# Fitting a nanobody to a YwqK antitoxin

Look first at a phenylalanine in a loop of our target, a Streptomyces YwqK family antitoxin. The starting nanobody gathers framework and CDR2 side chains around its ring, while its loops reach across the neighbouring strands.

Target: MTLPRIDIDDPKVDFDDGERLFYQGELFTGEVVEYQGSALVSLETYRDGIVDGPVRQWYEDGTLRAEGTMRAGFPVGESRTHGP

Starting nanobody: QVQLQESGGGSVQPGGSLTLSCAASGYTFGLISMGWFRQAPGKENEGVAAIRVRTGGTTYADSVKGRFTISRDNAKDTVYLRMNSLKPEDTAIYYCASISASEDGRFEYYYWGQGTQVTVSS

Modelled complex:
Amino acid sequence: MTLPRIDIDDPKVDFDDGERLFYQGELFTGEVVEYQGSALVSLETYRDGIVDGPVRQWYEDGTLRAEGTMRAGFPVGESRTHGP
Amino acid sequence: QVQLQESGGGSVQPGGSLTLSCAASGYTFGLISMGWFRQAPGKENEGVAAIRVRTGGTTYADSVKGRFTISRDNAKDTVYLRMNSLKPEDTAIYYCASISASEDGRFEYYYWGQGTQVTVSS
């Protein structure tokens, strides 16, 4: 049900050549969070070290700033034409 | 609204190199990632490369690993795709895309305008 959650600033977090996230030497599956002070400002879902699933950002006051979905490290969505 | 402007496409022979650029402007608050997708004639869109704004982490399609490099200039909200050892199968329209917040706080995934054509042929 609940995925494990780790802090991006945890000293046990590491990256291989900037592509995959490891935690304690293993590819991480779960949620990776970032805080500004005590405020949760970012949450990203990882699978096998790559962002896959929901991503969210908040302002320091807890108001949702943005949310979206990643698939295998790429933003999800169809081609869009978008105007001004 | 986020606007993405691609440039750098063109025609090259197999084995050649090109560098694509994508500049983000407008409402770039909450930008999470930028990347490149491509569409060859008769095929669906294929993710090519992406870079995470916060971490610098990169992702590549298996078909381009070792040949393409994505990088980002944080000061200008610009990403680059350096393409080396180009093959005819890399021929496609390349679209820059991003995940960033809209004004109402939802992320939107964008393909911008008409893209930039890359043609690799003898």

That ring is Phe74, with each chain numbered sequentially. Every structure and outcome here comes from computational prediction, with no experiment behind it. All substitutions are in the binder, and each trial builds on the running best.

## 1. Phe29→Trp + Thr59→Gly

In CDR1, Phe29 rests against target Tyr59 and Arg65; in CDR2, Thr59 meets target Gly73 and Phe74. Predicted affinity decreases. No reliable pose emerges, so added bulk or lost packing could be responsible.

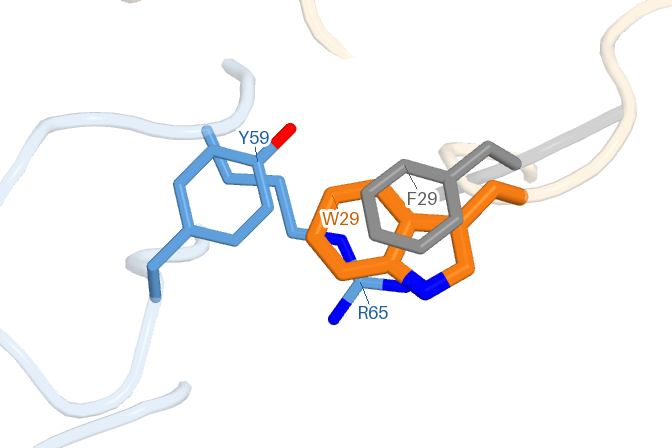
Phe29→Trp overlaid on the earlier pose near target Tyr59 and Arg65, with the old side chain gray, the new orange and target residues blue. The close-ups each come from a single predicted structure, whose polar contacts are dashed; the text counts only contacts that most of the models share.

## 2. Ala101→Pro

Ala101, in CDR3, lies against target Ala66. With proline, predicted affinity decreases. The binder's placement is uncertain; perhaps this version of the loop tolerates stiffening poorly.

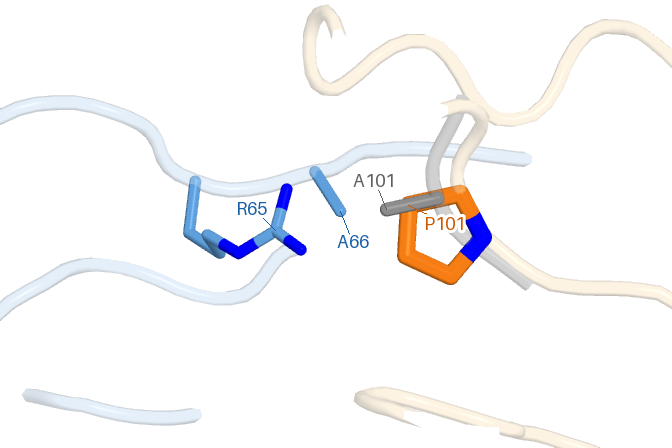
Ala101→Pro beside target Arg65 and Ala66.

## 3. Gly57→Val

Gly57, in CDR2, only grazes target Gly18. Predicted affinity decreases, and we keep the starting design. Without a dependable pose, crowding by valine is just a guess.

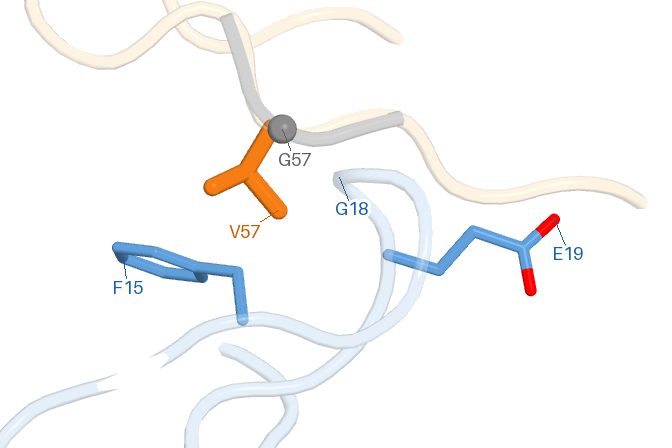
Gly57→Val overlaid on the earlier pose, near target Phe15, Gly18 and Glu19.

## 4. Arg52→Tyr + Gly57→Val + Ile99→Leu + Ala101→Pro

CDR2's Arg52 forms a salt bridge with target Glu44 and touches Val51 and Met70. CDR3's Ile99 meets target Met70 and Pro75, while Gly57 and Ala101 sit as before. Predicted affinity increases, and this becomes the running best.

The pose shifts. Tyr52 lies against target Val51 and hydrogen-bonds to the Gly73 backbone, and Val57 nestles against target Arg20, Leu21 and Tyr46. Leu99 keeps isoleucine's partners, and Pro101 meets target Arg65 and Ala66. Backbone hydrogen bonds appear from binder Phe29, Gly30 and Thr58, although Ile32 loses its packing. Notice that Val57 and Pro101 each hurt alone: context seems to matter, and no single substitution earns the credit.

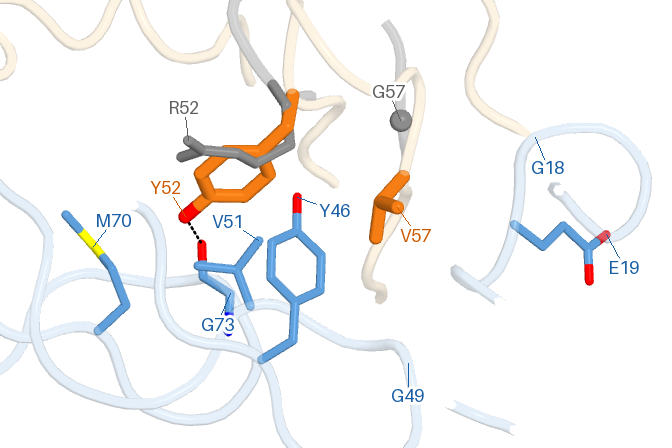
Arg52→Tyr + Gly57→Val among target Gly18, Tyr46, Val51, Met70 and Gly73.

## 5. Arg54→Leu + Thr55→Trp

In CDR2, Arg54 pairs with target Glu34, while Thr55 touches target Phe15 and hydrogen-bonds to Tyr46. Predicted affinity decreases sharply, leaving no trustworthy pose. Leucine cannot form the salt bridge and tryptophan may be too large; either could matter.

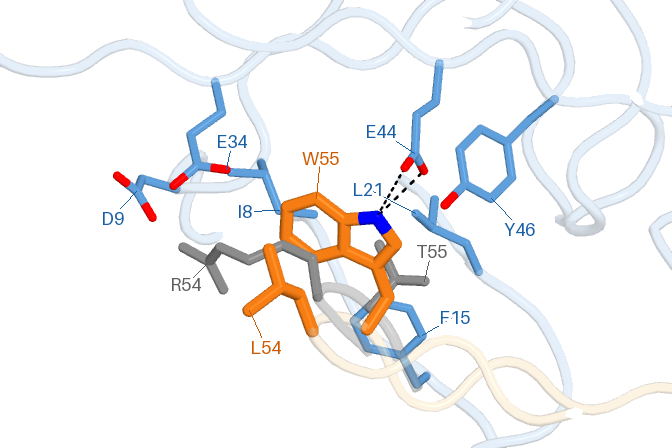
Arg54→Leu + Thr55→Trp near target Phe15, Glu34 and Tyr46.

## 6. Phe107→Ile

CDR3's Phe107 covers target Val55, Gln57, Ala66, Glu67 and Met70. Here predicted affinity increases, and we carry isoleucine forward. It fits against target Val55, Arg56, Ala66 and Glu67, gaining a backbone-to-backbone hydrogen bond with Glu67, and binder Ile32 regains target Gln57. A more compact hydrophobic side chain probably lets the loop approach the strand.

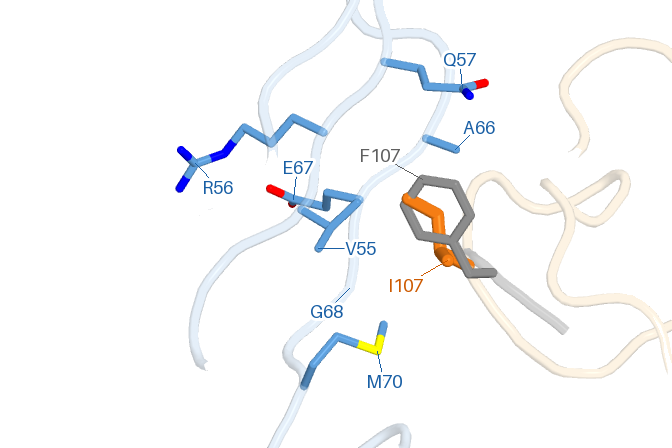
Phe107→Ile with target Val55, Arg56, Ala66 and Glu67.

## 7. Ile107→Val + Tyr109→Trp

Ile107 holds that strand patch, and nearby Tyr109 leans on target Pro75. We see a large decrease in predicted affinity. Val107 makes no lasting contact, and Trp109 merely brushes target Glu78. Both footholds seem lost, though we cannot apportion the blame.

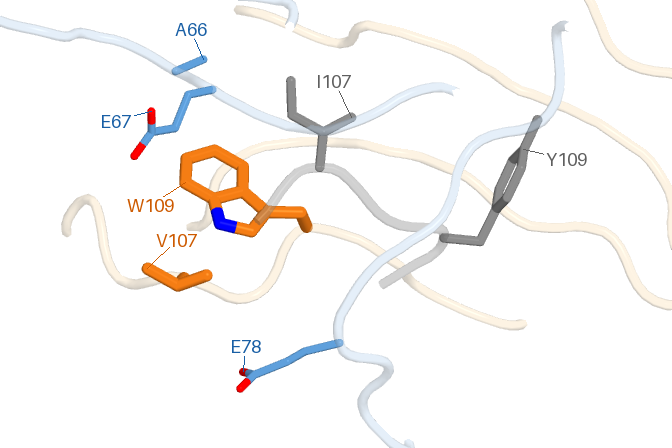
Ile107→Val + Tyr109→Trp near target Ala66, Glu67 and Glu78, with the old binder overlaid on the new pose.

## 8. Ala50→Glu + Pro101→Gly + Ile107→Phe + Glu108→Leu

CDR2's Ala50 touches target Phe74. In CDR3, Pro101 meets target Arg65, Ile107 holds its patch, and Glu108 has no stable partner. Predicted affinity decreases steeply, and the pose is unresolved. Charge beside the ring, a looser loop and the return of Phe107 are all suspects.

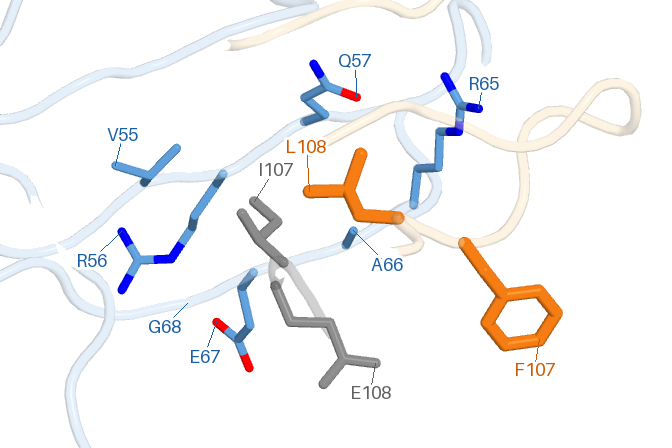
Ile107→Phe + Glu108→Leu overlaid on the earlier pose, near target Val55, Ala66 and Glu67.

## 9. Arg54→Lys

Arg54 supplies the salt bridge to target Glu34, and lysine carries the same charge. Predicted affinity decreases. Lys54 still makes the bridge and also rests against that glutamate, so the contacts do not explain the loss.

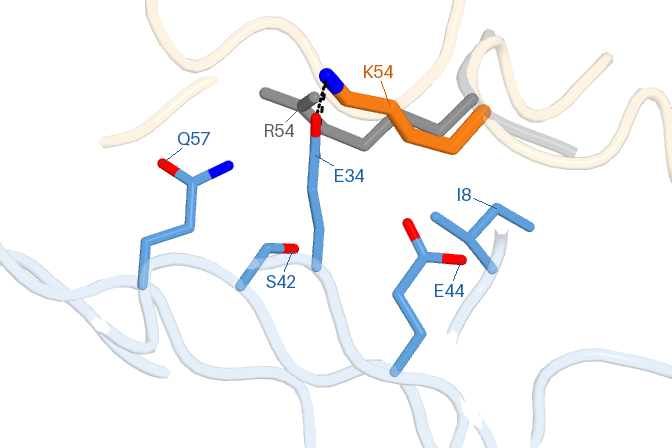
Arg54→Lys near target Glu34 and Glu44.

## 10. Ser33→Ala + Thr58→Lys

CDR1's Ser33 has no steady partner; CDR2's Thr58 hydrogen-bonds to the backbone of target Gly18 and Glu19. Predicted affinity increases, and both substitutions join the running best. Lys58 keeps the backbone bond to target Glu19 and adds packing and a salt bridge there. That charge pairing is a plausible reason, though Ala33, still without a partner, could help indirectly.

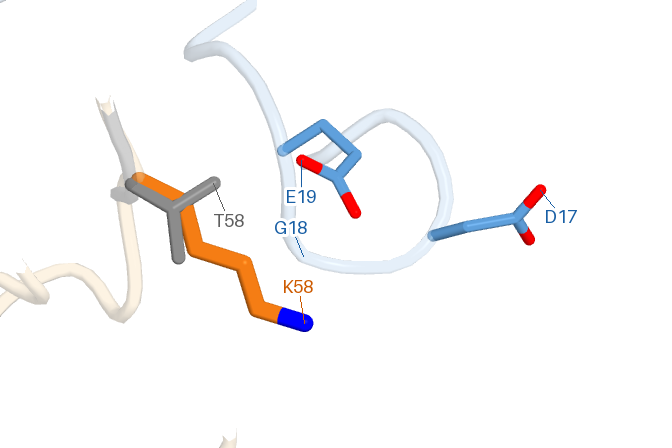
Thr58→Lys beside target Asp17, Gly18 and Glu19.

## 11. Tyr109→Phe

Tyr109, against target Pro75, gives up only its hydroxyl. The decrease in predicted affinity is large. Phe109 scarcely reaches target Arg80, and framework Trp112 loses target Gly83 and Pro84. The hydroxyl may help orient this region, though no hydrogen bond from it to the target is seen.

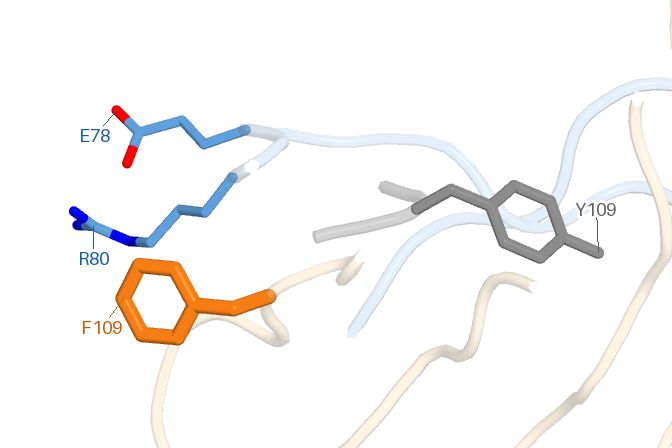
Tyr109→Phe near target Glu78 and Arg80, with the old binder overlaid on the new pose.

## 12. Ile107→His

Return to Ile107, seated on target Val55, Arg56, Ala66 and Glu67. With histidine, predicted affinity decreases greatly. No convincing pose remains; a polar ring probably suits this patch poorly.

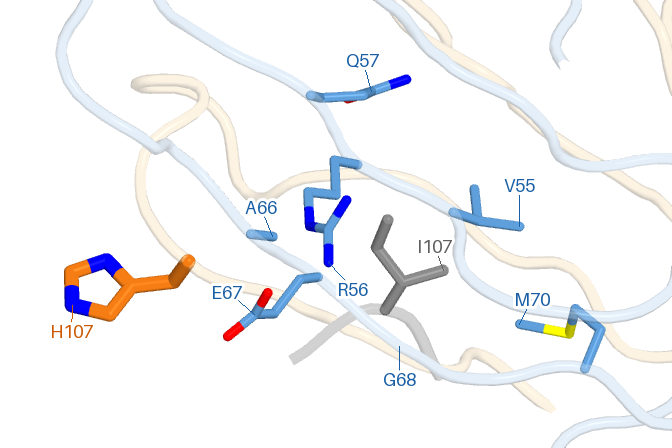
Ile107→His overlaid on the earlier pose, near target Val55, Ala66 and Glu67.

## 13. Phe29→Met + Ala50→Ser + Arg54→Lys + Arg106→Gln

Phe29, Ala50 and Arg54 engage target Arg65, Phe74 and Glu34 respectively, while CDR3's Arg106 skims target Ala66, Glu67 and Glu78. Predicted affinity decreases markedly, and the binder cannot be placed with confidence. Lys54 hurt alone, so it may contribute.

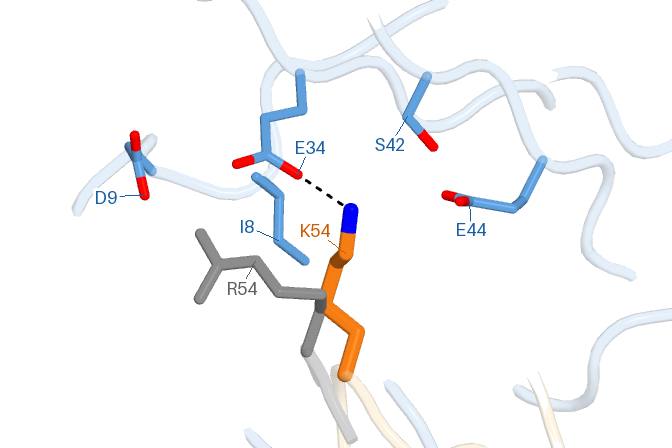
Arg54→Lys with target Asp9, Glu34 and Glu44.

## 14. Tyr52→Asn + Ile107→Phe

Tyr52 sits on target Val51 and Gly73, and Ile107 pairs backbones with target Glu67. Predicted affinity decreases sharply. Asn52 finds no stable contact, Phe107 packs without the backbone bond, and framework Phe37 leaves target Phe74. Both loops probably lose some grip.

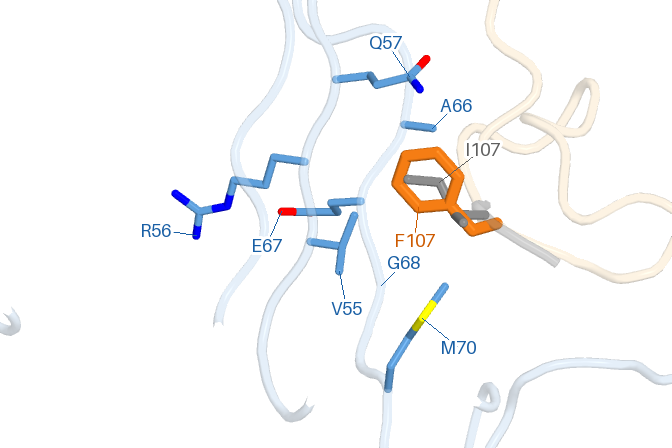
Ile107→Phe against target Val55, Gln57, Ala66, Glu67 and Gly68.

## 15. Tyr52→Met + Thr55→Ala + Gly56→Ile + Ile107→Thr

Tyr52 and Ile107 start with those same partners. Thr55 nestles among target Ile8, Phe15, Leu21 and Tyr46, and Gly56 grazes target Gly18. There is a steep decrease in predicted affinity, with no reliable pose. Trimming several fitted side chains while replacing a flexible glycine may be too disruptive.

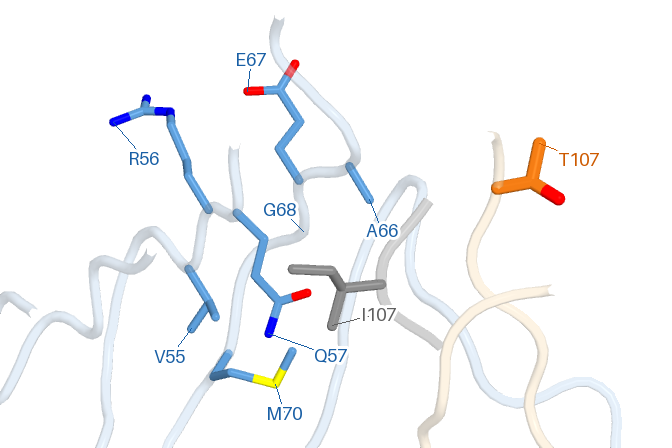
Ile107→Thr overlaid on the earlier pose, near target Val55, Ala66 and Glu67.

## 16. Arg54→Lys + Ile107→Ser

Arg54 bridges to target Glu34, and Ile107 covers target Val55 and Ala66. Predicted affinity decreases greatly. The pose is uncertain, but small, polar serine plausibly adds lost packing to the cost of lysine.

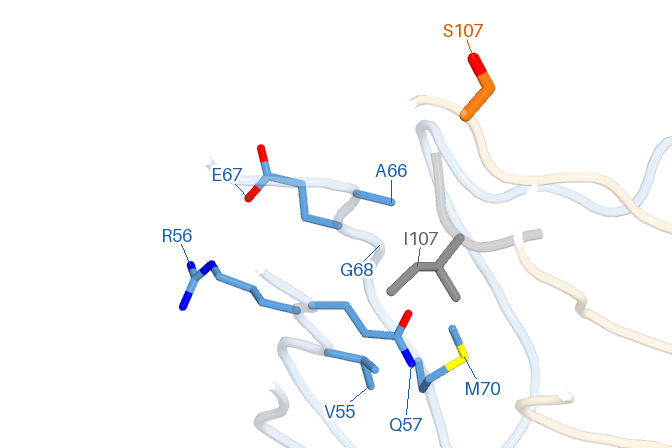
Ile107→Ser overlaid on the earlier pose, near target Val55, Ala66 and Glu67.

## 17. Thr55→Tyr + Gly105→Ala

Thr55 hydrogen-bonds to target Tyr46, and CDR3's Gly105 pairs backbones with target Glu67. Predicted affinity decreases by a wide margin. In a shifted pose, Tyr55 touches target Ile8 and Glu44 and hydrogen-bonds to Glu34, while Ala105 only skims the strand. Binder Phe29 and Gly30 lose their backbone bonds. Extra bulk at either position may displace the binder.

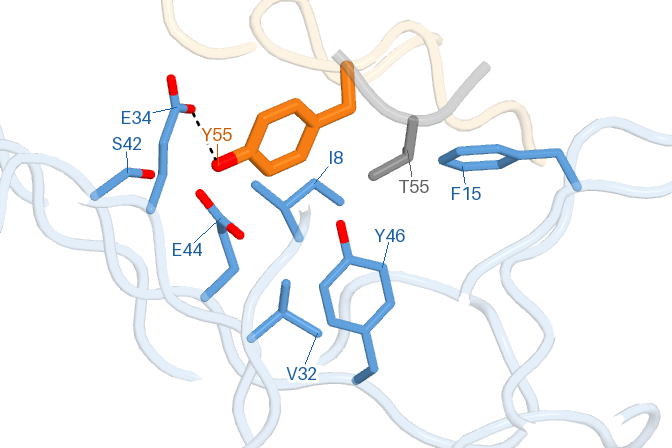
Thr55→Tyr among target Ile8, Phe15, Glu34, Glu44 and Tyr46.

## What this target wants

The best design comes from trial 10: QVQLQESGGGSVQPGGSLTLSCAASGYTFGLIAMGWFRQAPGKENEGVAAIYVRTGVKTYADSVKGRFTISRDNAKDTVYLRMNSLKPEDTAIYYCASLSPSEDGRIEYYYWGQGTQVTVSS

It carries Ser33→Ala + Arg52→Tyr + Gly57→Val + Thr58→Lys + Ile99→Leu + Ala101→Pro + Phe107→Ile. Its predicted affinity is far above the start's, and its modelled interface is moderately confident.

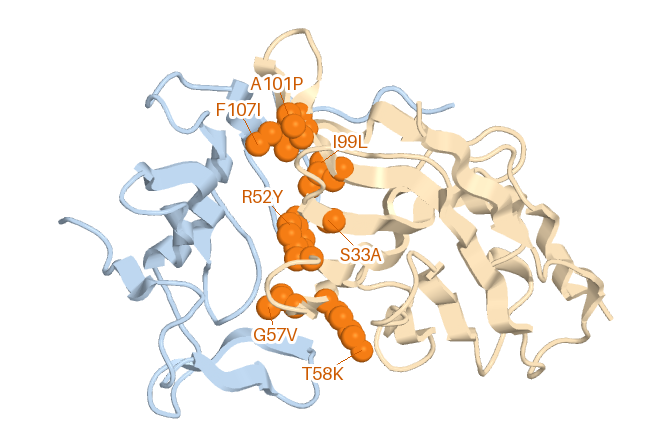
The final complex, with the target pale blue, the binder pale orange and side chains that differ from the start as orange spheres.

In CDR2, the predictions favor Tyr52 against target Val51 and Gly73, and compact Thr55 and Val57 against target Phe15, Leu21 and Tyr46. They favor positive charges facing the target's glutamates: arginine at 54 for Glu34, lysine at 58 for Glu19. Binder Phe37, small Ala50 and Thr59 surround the ring where we began.

In CDR3, they favor branched, hydrophobic Ile107 and tiny Gly105, both pairing backbones with target Glu67, and tyrosine at 109 against target Pro75.

Single substitutions argue against histidine or phenylalanine at binder position 107, lysine at 54 and phenylalanine at 109. Less directly, combined ones argue against large rings at 55, polar residues at 50 and smaller side chains at 107. The predictions favor a close fit that lets the backbones meet, and even conservative substitutions can upset it.